Designing an antibody Fv against thioredoxin 1

The starting design is an antibody Fv modelled against bacterial thioredoxin 1, where it sits mainly on surface loops around the redox-active site.

Target: MAQTLDDLIRTSELPVFIDFWADWCGPCKMVAPSVKQLASEFKGRLIVVKVNVDQQPDAAARFQVQGIPALMLFVGGQLKWRTAGAIPYQQMRQEVLKAIG

Starting design: VH: QVQLQQSGPRLVRPSQTLSLTCAISGDSVSSESAAWSWIRQSPSRGLEWLGRTFVYRPSGDDYAVSVKSRITVNPDTSRNQFTLQLNSVTPEDTALYYCARGYQTGQSNFRYFDYWGQGTLVTVSS VL: QSALTQPASVSGSPGQSITISCTGTSSDILRNSFVSWYQQHPDKAPKVLLYENSKRPSGVSSRFSGSKSGNTASLTISGLQAEDQADYHCSSLLNLRTLVFGGGTKLTVL

Folding the sequences together gives this model.
């Protein structure tokens, strides 16, 4: 049985960074290299999950995703930061660094 | 310059299908930057978004819950237009109908309606 | 009933500033969404004034400004003019697949 996104967030000892996206979303594709870069830089210190909203519409609804890309950062099961729309890598990085300490 | 030109009947009888057409010039119905909407306006409900079509979106078109069982929005790429079909109309469907382009910026899927058709007042009456 | 609530009417005198509110009927509707605003004169189609809460398209006067705090968005019109007399509508995504308009606000310039 696959672990649900909610279970991952609740049980993870590492911060969880989530990227909600879709194939039809141009800005989502523009932000994808930055999310990949984030995953690489924080390997072992951050869990990065990409959620396709067409493949997992119930997850998008539970997290109240109204626009994409939607980026969220959870620490200890708690939402620490979220935003909508494409943002630069350095802004993503700053939020992760705040969460890790 | 983008222009949206509406056509269709102004009087429809109850239980029939309301059918409206929106012809597009200056853009393509297939544009990846746009979704194409029908919106209606009545004194009792104000502006009411009814539905939209995305030609390139595999998950299909979007419809308002209030009309979901009766509505279809269809693109026609060969004629560069899109249509509204609203089945089983009642006098409560009497409204001013607009087509509109929902334009996507480069930062999100968020769209705003930057071009509107001229409006078609449709009366549903015996 | 719409998921976005606007006052039915507001009024002001030439030269004043006025603000029109748009509030989600539940506390999360606008918190993580964007709002657009439309002006509609009688017998005309709506015209976009603002998108993404506060951005103005080319050709829209800087007298129109917008903000959003929590679940409430605001349109402010400064230096009110007679031509601003119109209906004003807010709109947002309710979810990824559904758009909604507020009930509209009639602005009267006295």
């Amino acid at each position: 049985m696959a672990q649900t996104l909610d279970d991952l967030i609740r049980t993870s000892e590492l911060p969880v960074f989530i990227d909600f996206w879709a194939d039809w979303c141009g800005p989502c594709k523009m932000v994808a290299p930055s999310v990949k870069q984030l995953a690489s830089e924080f390997k072992g210190r951050l869990i990065v999950v990409k959620v396709n909203v067409d493949q997992q519409p119930d997850a998008a609804a539970r997290f109240q995703v109204q626009g994409i890309p939607a980026l969220m950062l959870f620490v200890g099961g708690q939402l620490k930061w979220r935003t909508a729309g494409a943002i630069p890598y350095q802004q993503m990085r700053q939020e992760v660094l705040k969460a890790i300490g | 310059q983008v222009q949206l030109q509406q056509s269709g009947p102004r009087l429809v009888r109850p239980s029939q299908t309301l059918s409206l057409t929106c012809a597009i010039s200056g853009d393509s119905v297939s544009s990846e930057s746009a979704a194409w909407s029908w919106i209606r306006q009545s004194p009792s409900r104000g502006l009411e978004w009814l539905g939209r079509t995305f030609v390139y979106r595999p998950s299909g078109d979007d419809y308002a819950v209030s009309v979901k069982s009766r509505i279809t929005v269809n693109p026609d790429t060969s004629r560069n237009q899109f249509t509204l079909q609203l089945n089983s109309v009642t006098p409560e469907d009497t409204a001013l109908y607009y087509c509109a382009r929902g334009y996507q910026t480069g930062q999100s899927n968020f769209r705003y309606f930057d071009y509107w058709g001229q409006g078609t007042l449709v009366t549903v009456s015996s | 009933q719409s998921a976005l609530t606007q006052p039915a009417s507001v009024s002001g005198s030439p030269g004043q500033s006025i603000t029109i509110s748009c509030t989600g009927t539940s506390s999360d509707i606008l918190r993580n969404s964007f709002v657009s605003w439309y002006q509609q004169h009688p017998d005309k189609a709506p015209k976009v004034l603002l998108y993404e809460n506060s951005k103005r398209p080319s050709g829209v006067s800087s007298r129109f400004s917008g903000s959003k705090s929590g679940n409430t968005a605001s349109l402010t019109i400064s230096g009110l003019q007679a031509e601003d007399q119109a209906d004003y509508h807010c709109s947002s995504l309710l979810n990824l697949r559904t758009l909604v308009f507020g009930g509209g606000t009639k602005l009267t310039v006295l």

All structures and binding outcomes here are computed, not measured. Numbering is sequential along each chain. Binder residues carry VH or VL, and all others belong to the target.

In CDR-H3, VH Q107 and VH N109 pair their backbones with target A86 and I68, respectively. VH R57 rests on W24, and VH S59 hydrogen-bonds to D54. The backbones of VL I29, VL L93 and VL L94 bond to Q66, while VL N32 meets R82 and VL L96 covers V53 and V65 through I68. Each trial modifies the parent sequence, the best design so far.

Problem: Is the design a worse binder after VH Q107→V and VH S108→M?

Solution: Yes, it is predicted to bind far worse. VH Q107 bonds to A86 and VH S108 grazes P27, I68, P69 and G85, but the variant cannot be placed reliably. Methionine may crowd that space, though either substitution could be responsible.

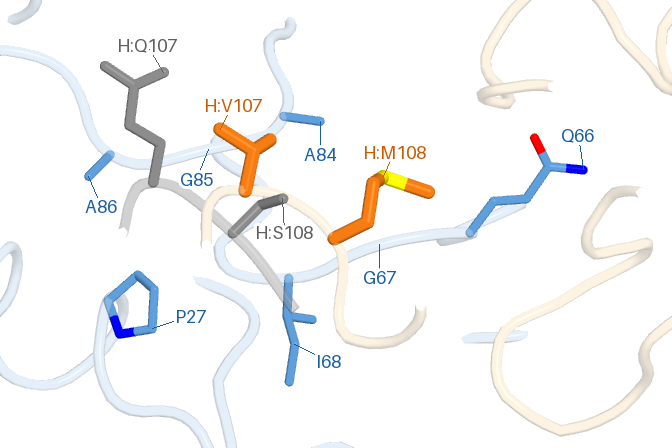
VH Q107→V and VH S108→M near target P27, I68 and A86, with old side chains gray, new ones orange and target residues blue. These views use one predicted model apiece and draw its polar contacts as dashes; the text follows the consensus of the predictions, so the two can differ.

Problem: Does binding rise after VL S33→I and VL L96→Y?

Solution: No, predicted binding stays flat, so the parent sequence stands. VL I33 sits more firmly on Q66. VL Y96 reaches W24 and A60 and bonds to the V53 and Q66 backbones, but gives up leucine's packing along V65 through I68, and VL L94 loses its bond. Gains and losses plausibly cancel.

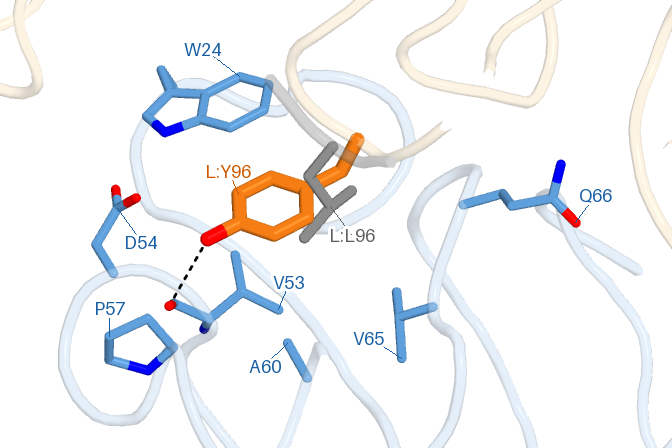
VL L96→Y among target W24, V53, A60 and Q66.

Problem: In what direction, if any, do VH R111→H and VL L93→N move binding?

Solution: Upward in the prediction, and both are carried forward. VL N93 keeps leucine's backbone bond to Q66, while its amide adds packing and a bond to that residue's backbone. VH F110 also settles against Q66, and VL L94 loses its bond. VH position 111 has no lasting contact either way, but may still contribute.

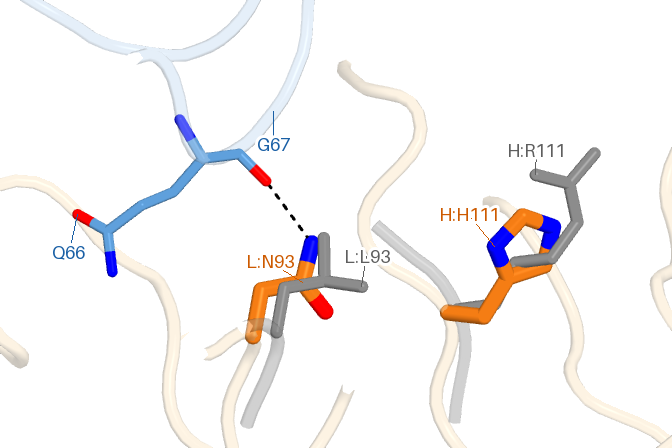
VL L93→N and VH R111→H with target Q66 and G67.

Problem: Is the variant with VH G106→F and VL S33→L an improvement?

Solution: No, it is a large predicted step backward. VH G106 lightly touches P27 and M30, as VL S33 does Q66, whereas the variant has no dependable pose. Added bulk or lost glycine flexibility may be the cause.

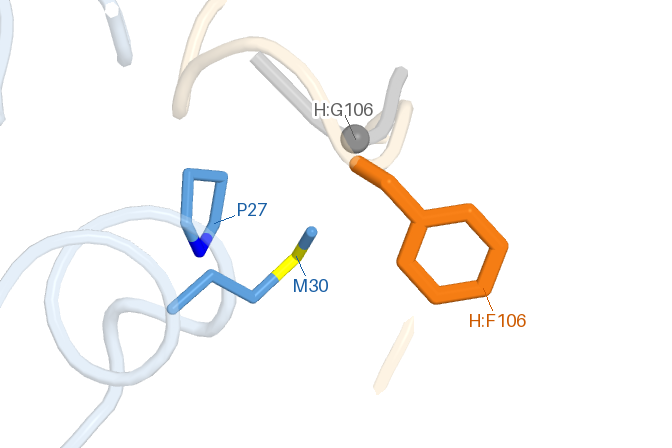
VH G106→F beside target P27 and M30.

Problem: Do VH E32→K and VH V55→P make a worse binder?

Solution: No, it is predicted to bind better, and both join the parent sequence. Neither position holds the target before or after, but VH F54 now lies against W24. Proline may steady CDR-H2, although the charge reversal could also matter.

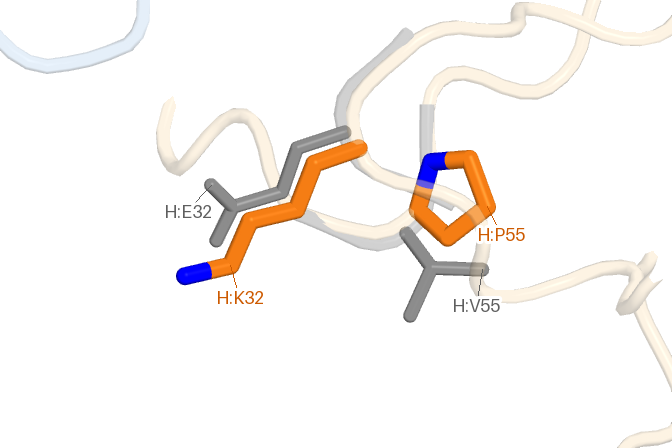
VH E32→K and VH V55→P, with no target residue close enough to draw.

Problem: Does binding rise after VH F54→I and VH S108→R?

Solution: No, predicted binding falls sharply. VH I54 loses the aromatic contact with W24. VH R108 goes beyond serine's light touch, bonding to the A84 backbone and pressing on G85, yet VH N109 loses its G67 contact and a bond to I68. The long side chain may disturb its neighbor.

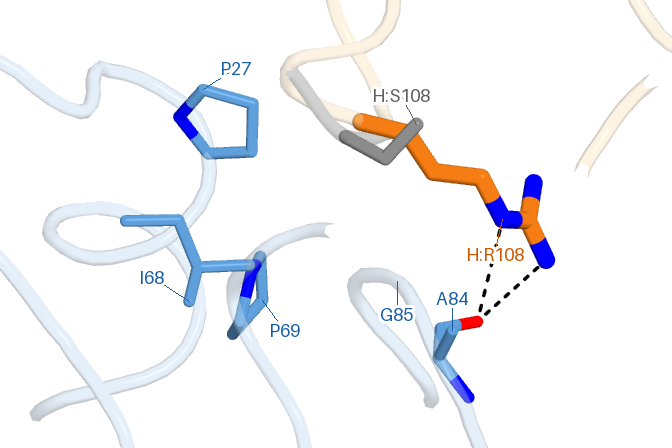
VH S108→R near target I68, A84 and G85.

Problem: Which way, if any, do VH Q107→N and VL I29→L move binding?

Solution: Predicted binding stays put, and neither is kept. The respective bonds to A86 and Q66 survive, and VL L96 gains a backbone bond with V65. Both retained bonds use the binder's backbone, which probably lets similar side chains serve.

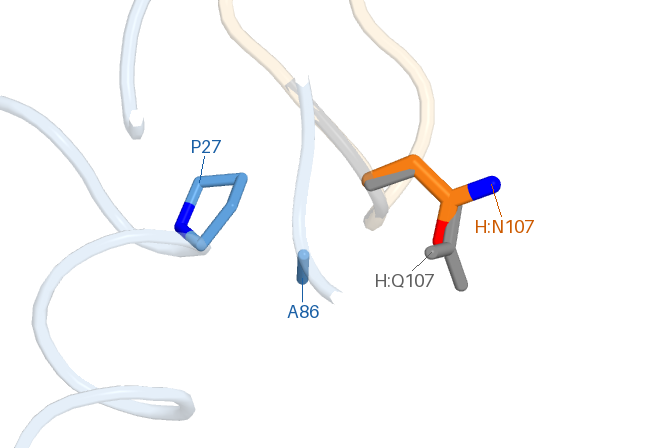
VH Q107→N near target P27 and A86.

Problem: Do VH S108→E and VL L96→F improve on the parent sequence?

Solution: No, modelled binding is far worse. No trustworthy placement shows what replaces serine's light contacts or leucine's broad packing. This again suggests limited room at VH position 108, without isolating it.

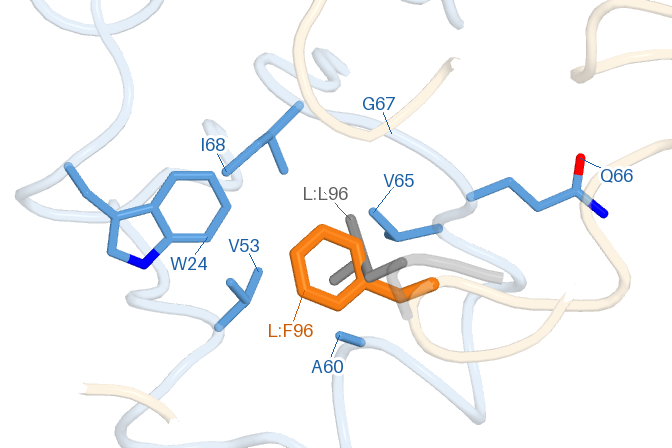
VL L96→F among target W24, V53 and V65.

Problem: Is the design a worse binder after VH G106→I and VL N32→E?

Solution: Yes, it is predicted to bind worse. VL E32 stays on R82 and adds a salt bridge, while VH I106 brushes M30 as well as P27. These contacts do not explain the decline; replacing glycine may strain the loop.

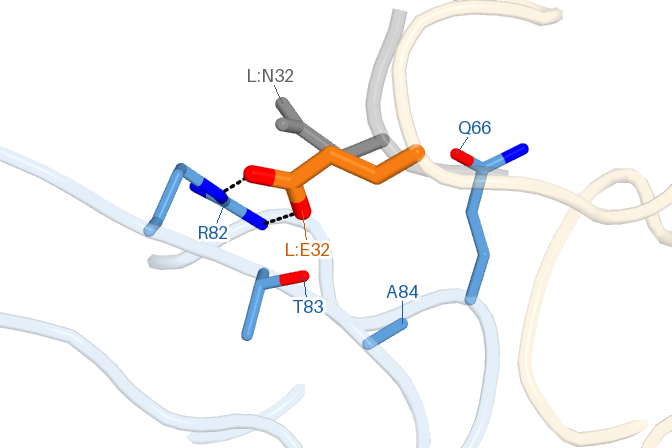
VL N32→E beside target R82.

Problem: Does binding rise after VL I29→H and VL N32→L?

Solution: No, computed binding drops steeply. VL H29 loses the backbone bond to Q66, and VL L32 leaves R82, so both merely skim Q66. VL R31 gains a bond to Q64 but approaches R82, where the positive charges probably repel.

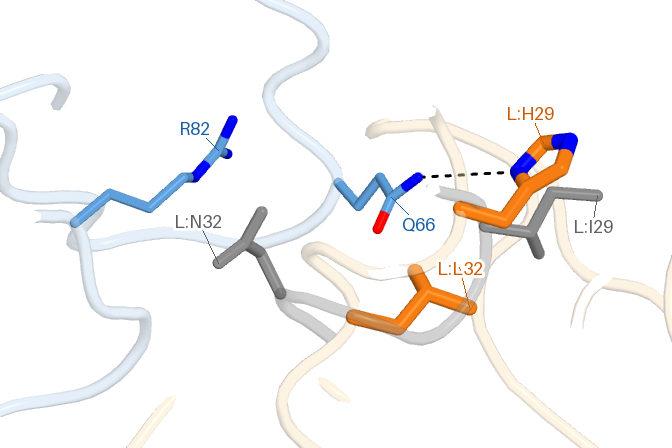
VL N32→L and VL I29→H with target Q66 and R82.

Problem: In what direction, if any, do VH N109→F and VL F34→S move binding?

Solution: Far downward, the model predicts. VH F109 keeps the backbone pairing with I68, but its ring cannot supply asparagine's additional hydrogen bond. VL S34 loses a faint contact with A84. Around Q66, VH F110 and VL N93 lose interactions while VL S33 and VL L94 gain them, so the cost may be shared.

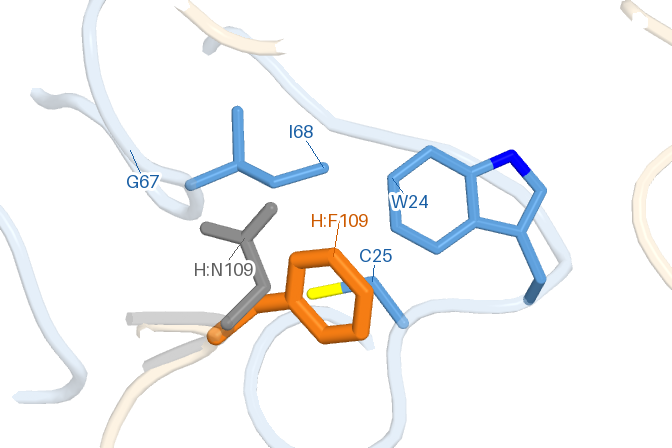
VH N109→F near target W24, G67 and I68.

Problem: Is the variant with VH Q104→H and VL N32→M an improvement?

Solution: No, it is a predicted step backward. VH H104 turns a glancing contact with P27 into packing, and VL M32 rests on R82 as asparagine does. The contacts offer no clear explanation.

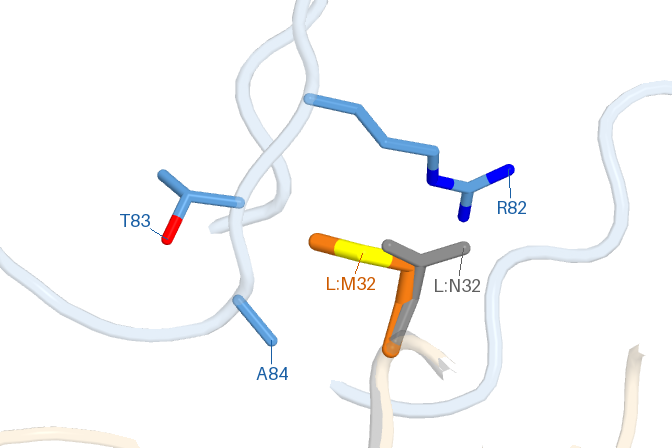
VL N32→M beside target R82 and A84.

Problem: Do VL S33→A and VL L94→A make a worse binder?

Solution: No, expected binding is about the same, and the parent sequence stays. Both positions only graze Q66 before and after, suggesting that these side chains contribute little.

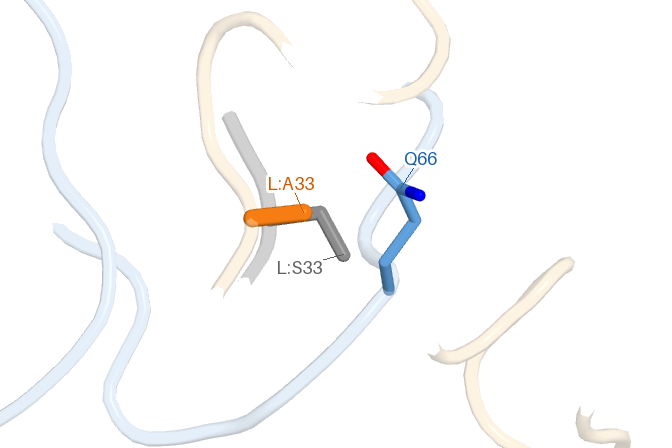
VL S33→A beside target Q66.

Problem: Does binding rise after VL N93→S and VL L94→I?

Solution: No, it stays flat in the model, and neither is kept. VL S93 retains only its backbone bond to Q66, and VL I94 remains peripheral. VH N109 and VL L96 also shed some packing. Asparagine's extra contacts at VL position 93 therefore seem dispensable here.

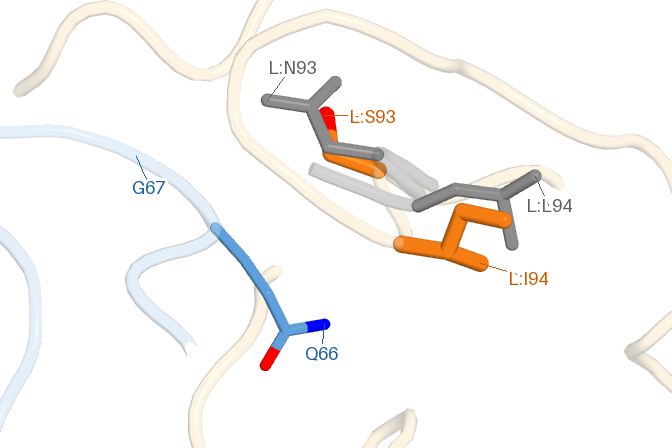
VL N93→S and VL L94→I with target Q66 and G67.

Problem: Which way, if any, do VH Q107→F and VH N109→Y move binding?

Solution: Predicted binding moves downward. VH F107 trades the A86 bond for contact with M30. VH Y109 still lies on I68 but loses the hydrogen bonds there, and both it and VH F54 leave W24. The rings seem poor replacements for backbone pairing.

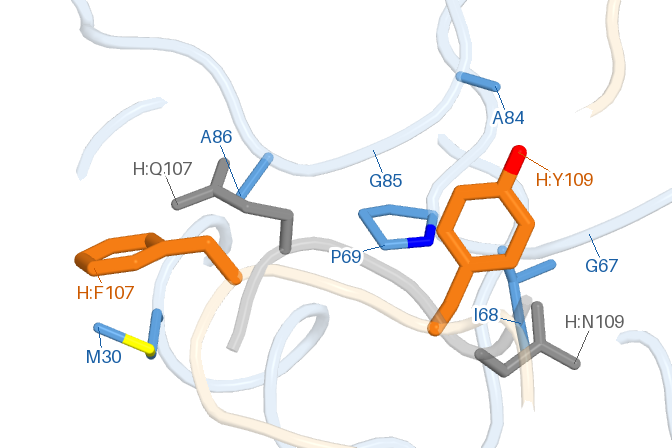
VH N109→Y and VH Q107→F near target M30, I68 and A86.

Problem: Do VH Y103→Q and VH F110→W improve on the parent sequence?

Solution: Yes, predicted binding improves, and both are kept. VH W110 covers Q66, G67 and A84 as phenylalanine does, perhaps more fully with its larger ring. VH position 103 has no persistent contact either way. VH P58 gains packing on D54 while VH Y56 leaves W24. Neither substitution can be credited alone.

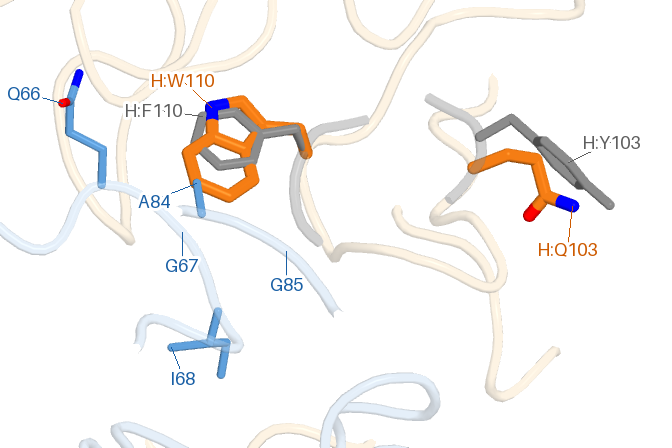
VH F110→W and VH Y103→Q with target Q66, G67 and A84.

Problem: Is the design a worse binder after VL S33→T and VL N93→D?

Solution: Yes, it is predicted to bind far worse. VL T33 sits more firmly on Q66 and VH S59 bonds to D54, but VL D93 keeps only its backbone bond to Q66. Serine tolerates that same loss, so aspartate's charge, or the threonine, is a likelier cause.

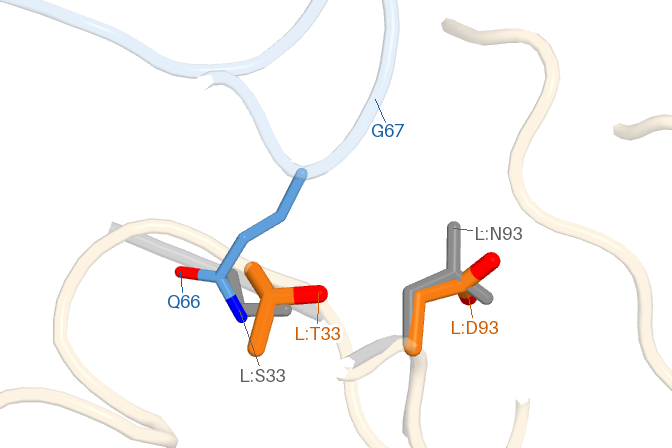
VL N93→D and VL S33→T with target Q66 and G67.

The best design, predicted to bind far better than the start, carries VH E32→K, VH V55→P, VH Y103→Q, VH F110→W, VH R111→H and VL L93→N.

Final design: VH: QVQLQQSGPRLVRPSQTLSLTCAISGDSVSSKSAAWSWIRQSPSRGLEWLGRTFPYRPSGDDYAVSVKSRITVNPDTSRNQFTLQLNSVTPEDTALYYCARGQQTGQSNWHYFDYWGQGTLVTVSS VL: QSALTQPASVSGSPGQSITISCTGTSSDILRNSFVSWYQQHPDKAPKVLLYENSKRPSGVSSRFSGSKSGNTASLTISGLQAEDQADYHCSSNLNLRTLVFGGGTKLTVL

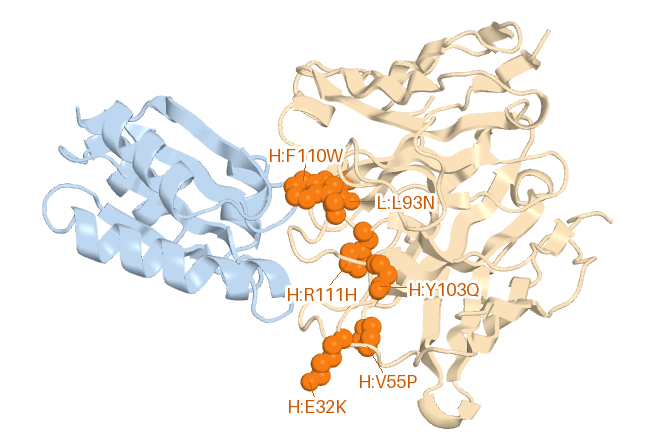
The final complex, with the target pale blue, the binder pale orange and side chains that differ from the start as orange spheres.

The predictions favor a binder that pairs with the target's exposed backbone at I68 and A86, using asparagine at VH 109 and glutamine or asparagine at VH 107, with small residues at VH 106 and VH 108. Around that core, they favor aromatics at VH 54 against W24 and at VH 110 over Q66, G67 and A84, and leucine at VL 96 on V53 and V65, where tyrosine also appears tolerable. Target Q66 suits backbone bonds from an aliphatic VL 29 and a neutral, polar VL 93, while R82 suits asparagine at VL 32.

Because the substitutions come in pairs, these preferences are inferences. With that caution, the predictions argue against bulk at VH 106 through 109, negative charge at VL 93, and bringing a positive side chain close to target R82.